# Designing a minibinder for HPr

The target is HPr from Halobacteroidaceae, a small phosphocarrier protein of the bacterial sugar phosphotransferase system.

Target sequence: MVTKEVKIKNQTGLHARPAALLVDVANKFESELKIIHGNKEANVKSIISLISLAIGCDDAVIIQGDGVDEEEAVAEIATIIKGKFNE

Starting binder, 92 residues: SRFRRAAALLRGVVERSGDPELAERVIERVRERDNVEFTELAVELLRQVKRPRYLKLAAEGLLNILEADDFGAELDAPVLRMIVAEALREEQ

Backbone model:
Amino acid sequence: MVTKEVKIKNQTGLHARPAALLVDVANKFESELKIIHGNKEANVKSIISLISLAIGCDDAVIIQGDGVDEEEAVAEIATIIKGKFNE
Amino acid sequence: SRFRRAAALLRGVVERSGDPELAERVIERVRERDNVEFTELAVELLRQVKRPRYLKLAAEGLLNILEADDFGAELDAPVLRMIVAEALREEQ
């Protein structure tokens, strides 16, 4: 299991299009993937869970991966977030 | 406004599913948050519909909205399709 803390920097936060991008990327990996914010968490492979989490700009989140490809999965998700979801 | 039209279409979908009071509660809750996008409205609706028959009707109604000319250019069709597909899988 690996974790990485990242900060959401895009203006709209983890909204519909950013969430869909994360789901598409996460589905490439076998690992279980979570985004954790405070006492809430969401499955990164679930767009309903991500949108419901309501994470905004400047929120710090923890990316957690657990599986055979956990390091690669967490690194790629973190890179997309740091790149502001290719916006 | 596109929000107002989208909310009216979504309300119509839920009303045809046989639970118009749910439609009112969903739209009112979403409206209270200002500047709510259609995809957030769709997520809230699908989270609150508990009966499988109503969930299917709501999901079909949301997909039919994608064919409306008024929303084609600004509606995130891939995102909505992903939301609907997930909701139907969870019903299993």

The site on HPr includes helix residues A16, R17, A20, V23, I47, I48 and I51, along with loop residues T12, H15 and S46. All structures and binding outcomes here come from computer models of the complex, with nothing measured.

Each candidate carries mutations in the binder and is compared with the reference, the best design so far.

## 1. D76→P and E86→R

If I introduce D76→P and E86→R, does binding go down?

Prediction: Yes, it drops sharply.

In the starting design, D76 forms a salt bridge with target R17, while E86 hydrogen-bonds to target S46 and the backbone of I47 and I48. The candidate has no reliable pose. Proline may disturb binder helix 5, and arginine cannot accept those hydrogen bonds, but the two effects cannot be separated.

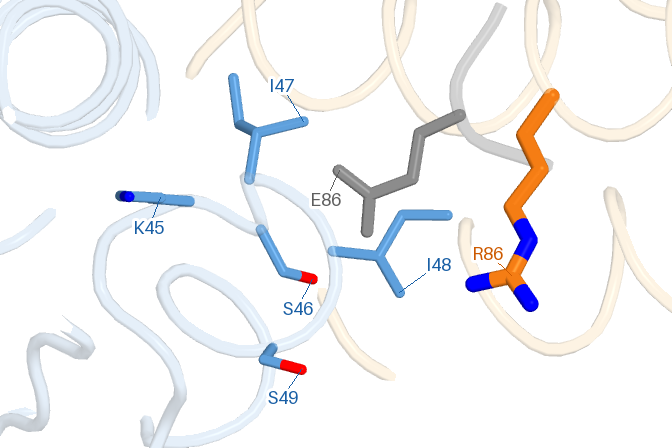
E86→R, overlaid on the reference pose near target S46, I47 and I48, with the old side chain gray, the new one orange and target residues blue. In every panel, a dashed line is a polar contact in that particular model; a bond that most other predictions lack is treated as absent in the text.

## 2. A87→T

True or false: with A87→T, the binder no longer binds as well as the reference.

Prediction: True, it is expected to bind less well.

Binder A87, in helix 5, only grazes target I48. With threonine, the binder's placement becomes uncertain, perhaps because a larger side chain fits poorly here.

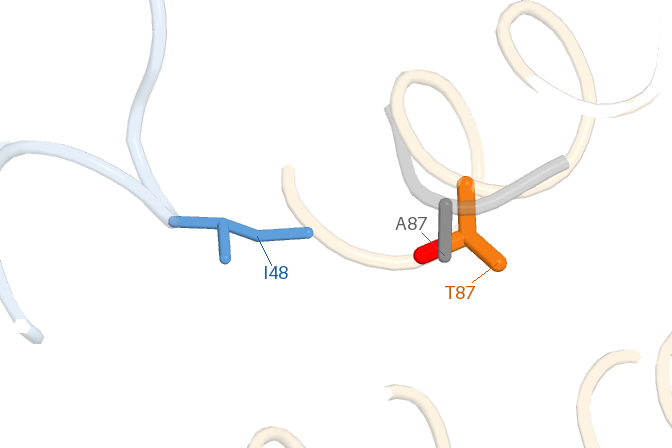
A87→T beside target I48.

## 3. M82→I and E86→I

Are M82→I and E86→I deleterious to binding?

Prediction: Yes, the pair is deleterious.

Binder M82 rests against a hydrophobic patch of target A20, V23 and I47. Branched isoleucine may fit there less easily, and at position 86 it cannot replace glutamate's hydrogen bonds. No dependable pose emerges, and either mutation could be responsible.

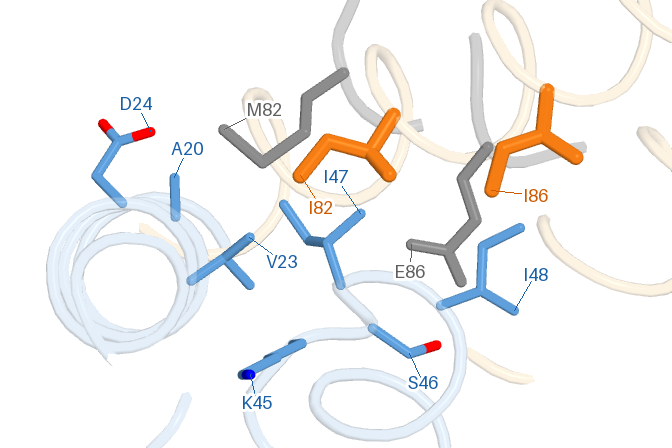
M82→I and E86→I, overlaid on the reference pose near target A20, V23, S46 and I47.

## 4. E37→T and R47→Y

If I introduce E37→T and R47→Y, does binding go down?

Prediction: Yes, it drops.

Both positions lie in binder helix 3, where E37 touches target H15 and R47 lies against target I48. The candidate cannot be placed with confidence. A rigid ring may substitute poorly for flexible arginine, though threonine could also contribute.

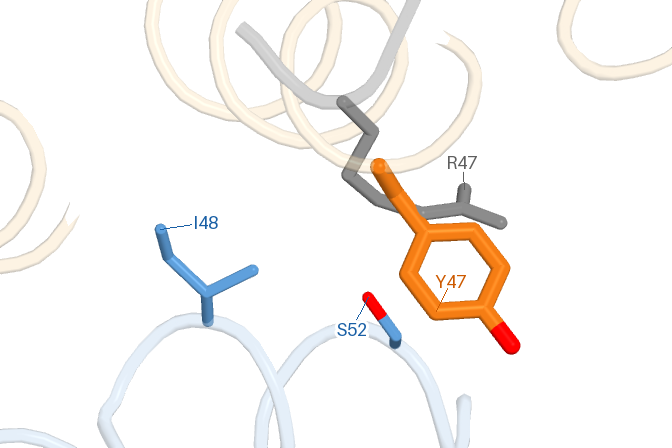
R47→Y near target I48 and S52.

## 5. E37→N and E86→L

True or false: with E37→N and E86→L, binding falls below that of the reference.

Prediction: True, it falls far below.

The model finds no convincing arrangement. Leucine has no side-chain oxygen to accept hydrogen bonds from target S46 and the neighboring backbone, which is a plausible cause. The effect of asparagine near target H15 is not isolated.

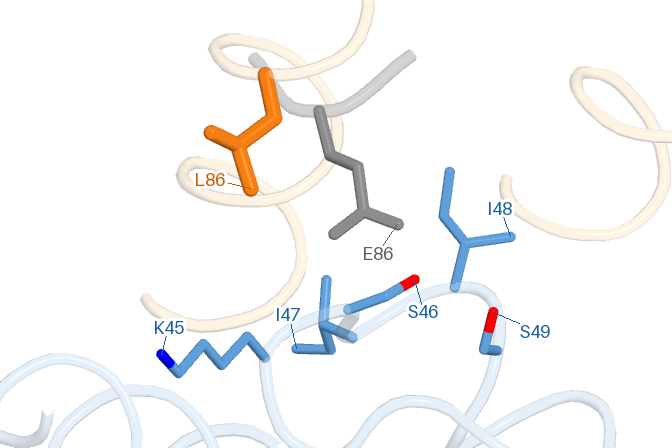
E86→L, overlaid on the reference pose near target S46, I47 and I48.

## 6. I83→H

Is I83→H deleterious to binding?

Prediction: No, it is roughly neutral.

Binder I83, in helix 5, contacts target I47 and I48, whereas histidine meets I47 and I51 in a shifted pose. Binder T39, V43 and R47 lose their contacts. In exchange, binder L57 reaches target I48, and binder N64 touches target I51 and hydrogen-bonds to the backbone of A16. Gains and losses may cancel, and the mutation is not kept.

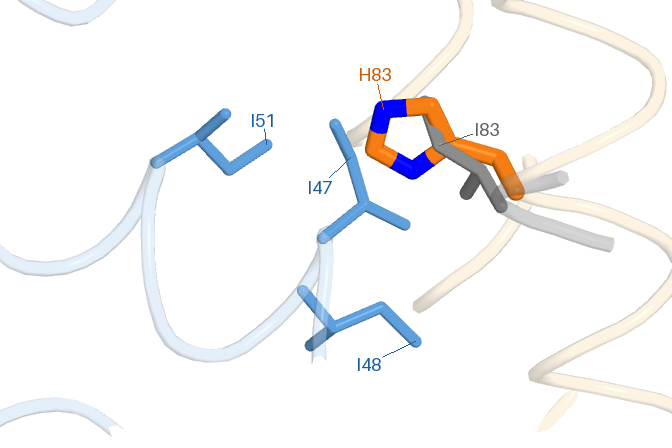
I83→H among target I47, I48 and I51.

## 7. R47→A and V79→K

If I introduce R47→A and V79→K, does binding go down?

Prediction: Yes, it drops steeply.

Alanine removes most of the side chain that meets target I48. Binder V79 sits against target A16 and R17, so lysine could bring both crowding and charge repulsion. Without a trustworthy pose, both explanations remain inferences.

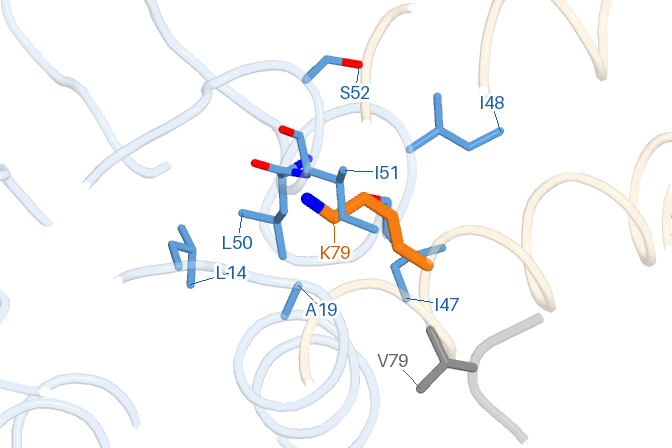
V79→K, overlaid on the reference pose, with target residues including L14, A19, I47 and I51.

## 8. A87→F

True or false: with A87→F, the binder no longer matches the reference.

Prediction: True, modeled binding is weaker.

A large hydrophobic ring replaces alanine's light touch on target I48, and the pose becomes unclear. Since threonine also does worse, this position seems to prefer a small residue.

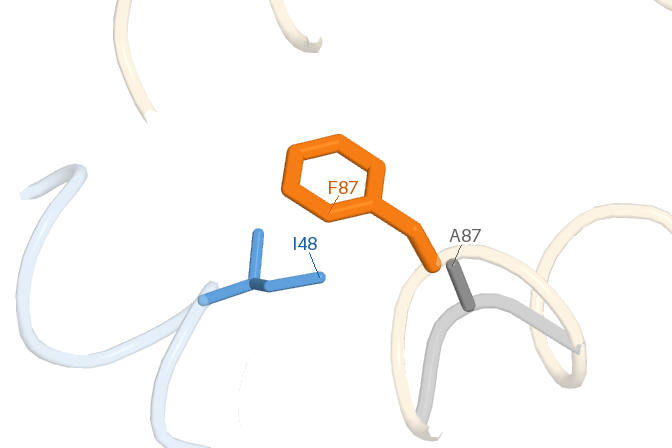
A87→F beside target I48.

## 9. E37→S and D76→N

Are E37→S and D76→N deleterious to binding?

Prediction: No, together they are about neutral.

Serine gives up the contact with target H15, and asparagine loses the salt bridge to target R17, merely brushing A16. Meanwhile, binder I83 gains packing against target I51, and binder E86 against target I47, which may compensate. Neither original acid appears essential in this setting. The starting design remains the reference.

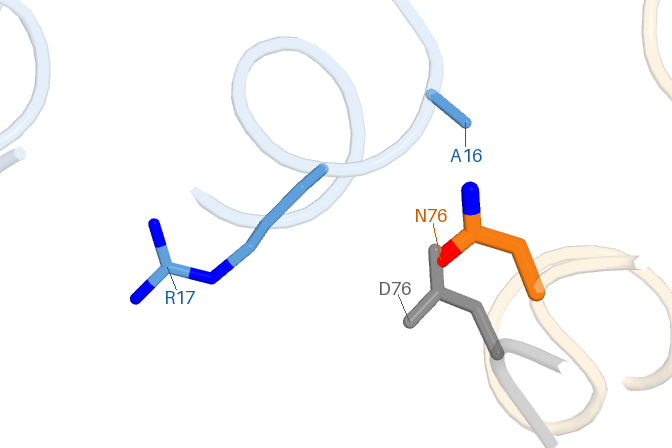
D76→N near target A16 and R17.

## 10. E37→L and M82→L

If I introduce E37→L and M82→L, does binding go down?

Prediction: Yes, it declines.

One leucine replaces an acid beside target H15, and the other puts a branched side chain where methionine meets target A20, V23 and I47. No clear pose results. Shape may matter as well as hydrophobicity at that patch, but neither mutation is tested alone.

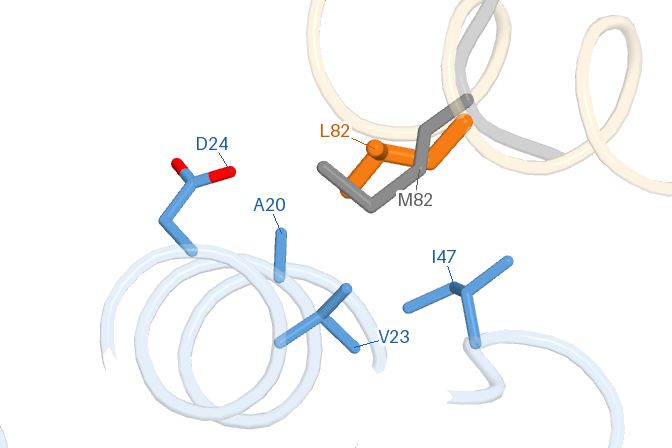
M82→L near target A20, V23 and I47.

## 11. A23→V and M82→F

True or false: with A23→V and M82→F, the binder no longer binds as well as the reference.

Prediction: False; it is expected to bind far better.

Phenylalanine covers the same target patch as methionine, while binder position 23, in helix 2, makes no lasting target contact before or after. The pose shifts, with the same exchange as in candidate 6: binder T39, V43 and R47 let go, and L57 and N64 in helix 4 engage target I48, I51 and the A16 backbone.

The ring may improve packing, or valine may adjust how the binder's helices sit together. Both mutations enter the new reference.

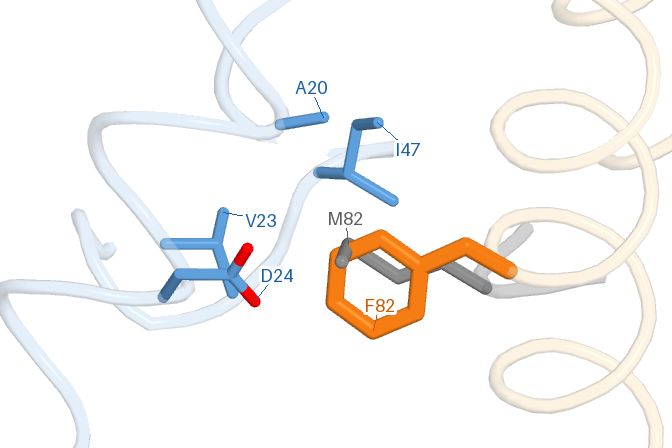
M82→F near target A20, V23 and I47.

## 12. L75→M and E86→D

Are L75→M and E86→D deleterious to binding?

Prediction: Yes, they are deleterious.

In binder helix 5, methionine leans on target R17 as leucine does. Aspartate retains hydrogen bonds to target S46 and the I47 backbone, and adds one to the I48 backbone. These contacts do not explain the decline.

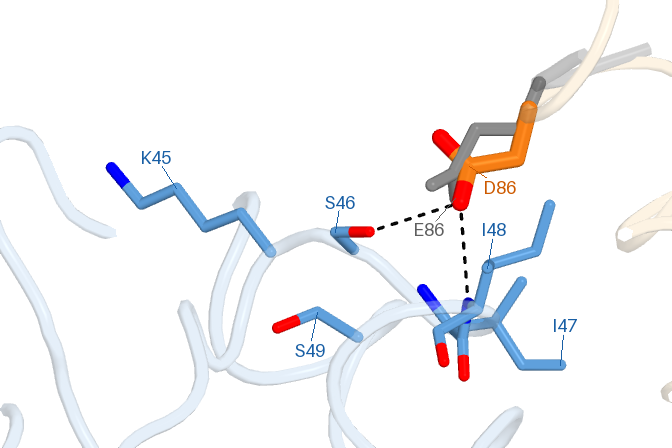
E86→D near target S46, I47 and I48.

## 13. G72→D

If I introduce G72→D, does binding go down?

Prediction: No, it goes up.

This binder loop residue only skims target R17 in either form. Aspartate might attract the arginine from a distance or restrict a flexible loop, but no new salt bridge appears. G72→D is carried into the reference.

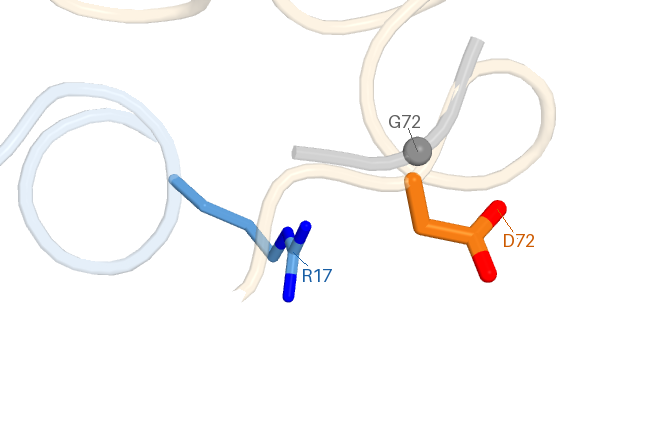
G72→D near target R17.

## 14. V79→S and F82→M

True or false: with V79→S and F82→M, binding falls below that of the reference.

Prediction: False; computed binding improves.

Valine touches target A16, R17 and A20, while the smaller serine touches only A16. The restored methionine keeps the hydrophobic patch covered, and binder I83 gains contact with target I48. Less bulk may let helix 5 settle more comfortably, although neither mutation can take sole credit. This candidate becomes the reference.

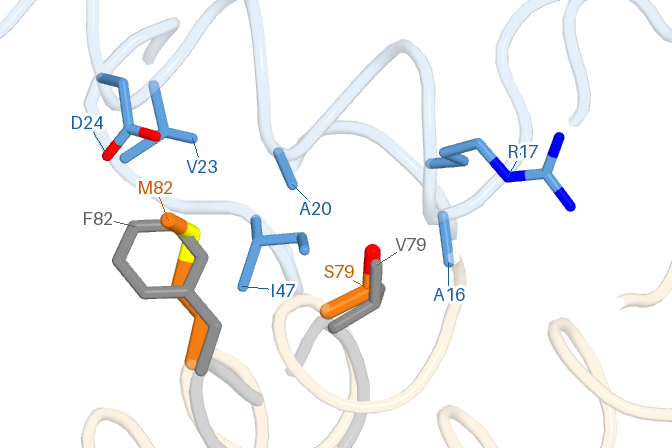
V79→S and F82→M near target A16, R17, A20, V23 and I47.

## 15. L75→A

Is L75→A deleterious to binding?

Prediction: No, it is essentially neutral.

Alanine still contacts target R17, suggesting that leucine's extra carbons contribute little. The reference keeps L75.

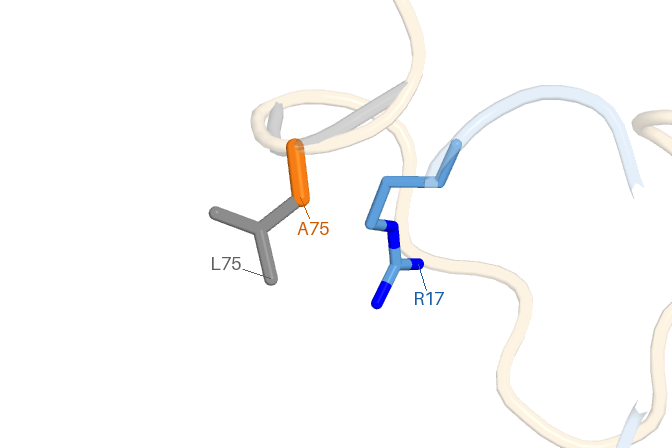
L75→A beside target R17.

## 16. D70→H and L75→S

If I introduce D70→H and L75→S, does binding go down?

Prediction: Yes, it drops.

Binder loop residue D70 forms a salt bridge with target R17, although it also lies near negatively charged target E87. Histidine keeps the backbone hydrogen bond to R17 and touches target T12, but loses the bridge. Binder S75 still meets R17. The lost charge pairing may outweigh any relief from repulsion, though serine could share the blame.

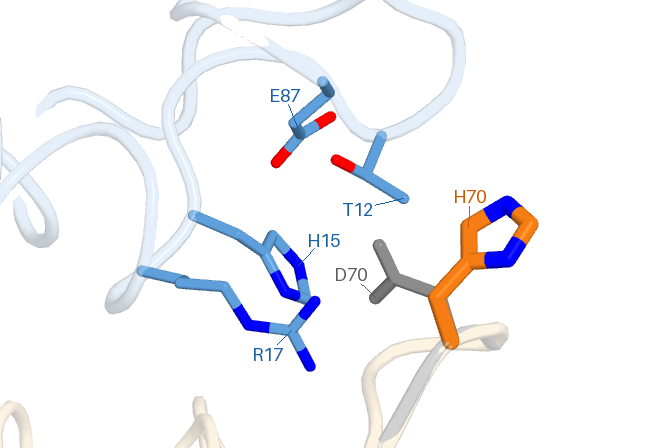
D70→H among target T12, H15, R17 and E87.

## 17. E86→A

True or false: with E86→A, the binder no longer matches the reference.

Prediction: True, it is expected to bind less well.

Alanine still touches target I48, but the hydrogen bonds to target S46 and the I47 backbone disappear. Binder I83 also loses its contact with target I48. This single mutation isolates glutamate's contribution and suggests that its hydrogen bonds help seat the helix.

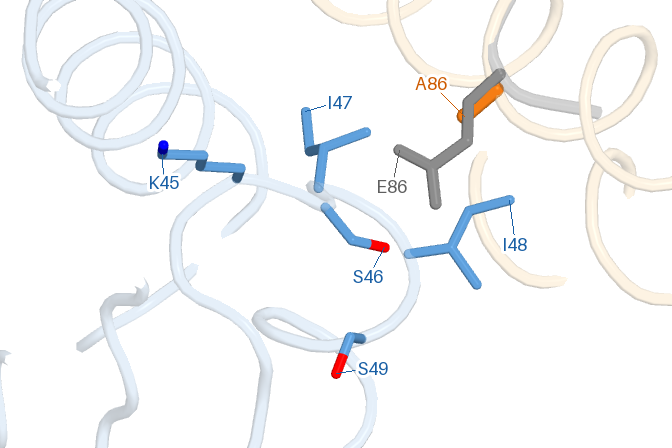
E86→A near target S46, I47 and I48.

## 18. A68→Q

Is A68→Q deleterious to binding?

Prediction: No, it is about neutral.

Both alanine and glutamine at this binder loop position lie against target H15, and the longer side chain adds no hydrogen bond. The reference keeps A68.

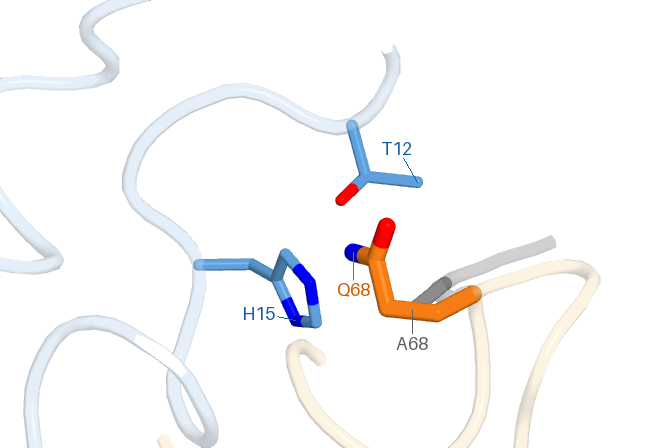
A68→Q near target T12 and H15.

## The resulting design

Candidate 14 is the overall best, with predicted binding far better than the starting design's. It carries A23→V, G72→D and V79→S, and position 82 is methionine again.

Final sequence: SRFRRAAALLRGVVERSGDPELVERVIERVRERDNVEFTELAVELLRQVKRPRYLKLAAEGLLNILEADDFDAELDAPSLRMIVAEALREEQ

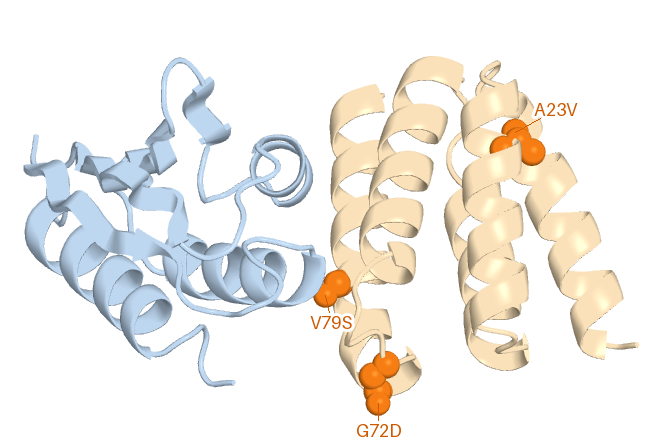
The final complex, with the target pale blue, the binder pale orange and side chains that differ from the start as orange spheres.

## What HPr wants from a binder

The predictions favor glutamate at binder position 86, accepting hydrogen bonds from target S46 and the I47 backbone. Every candidate that replaces it fares worse, although only alanine is tested alone.

They also favor hydrophobic cover for target A20, V23, I47 and I48, supplied by binder M82, I83 and L57. Methionine and phenylalanine at position 82 both appear in improved designs, and histidine is tolerated at 83 in the starting design. Binder N64 adds an amide that hydrogen-bonds to the target A16 backbone, while binder I65 and the small S79 rest against that same alanine.

Around target R17, the preferred design is acidic: binder D70 and D76 form salt bridges, with D72 nearby, although the D76 bridge appears dispensable in the starting design. Binder position 75 tolerates alanine, and 68 tolerates glutamine. Valine at binder position 23 may help indirectly, but its role is unresolved.

The models discourage enlarging binder A87. More tentatively, because the evidence comes from paired mutations, they argue against histidine at binder position 70, proline at 76, lysine at 79, and leucine or isoleucine at 82.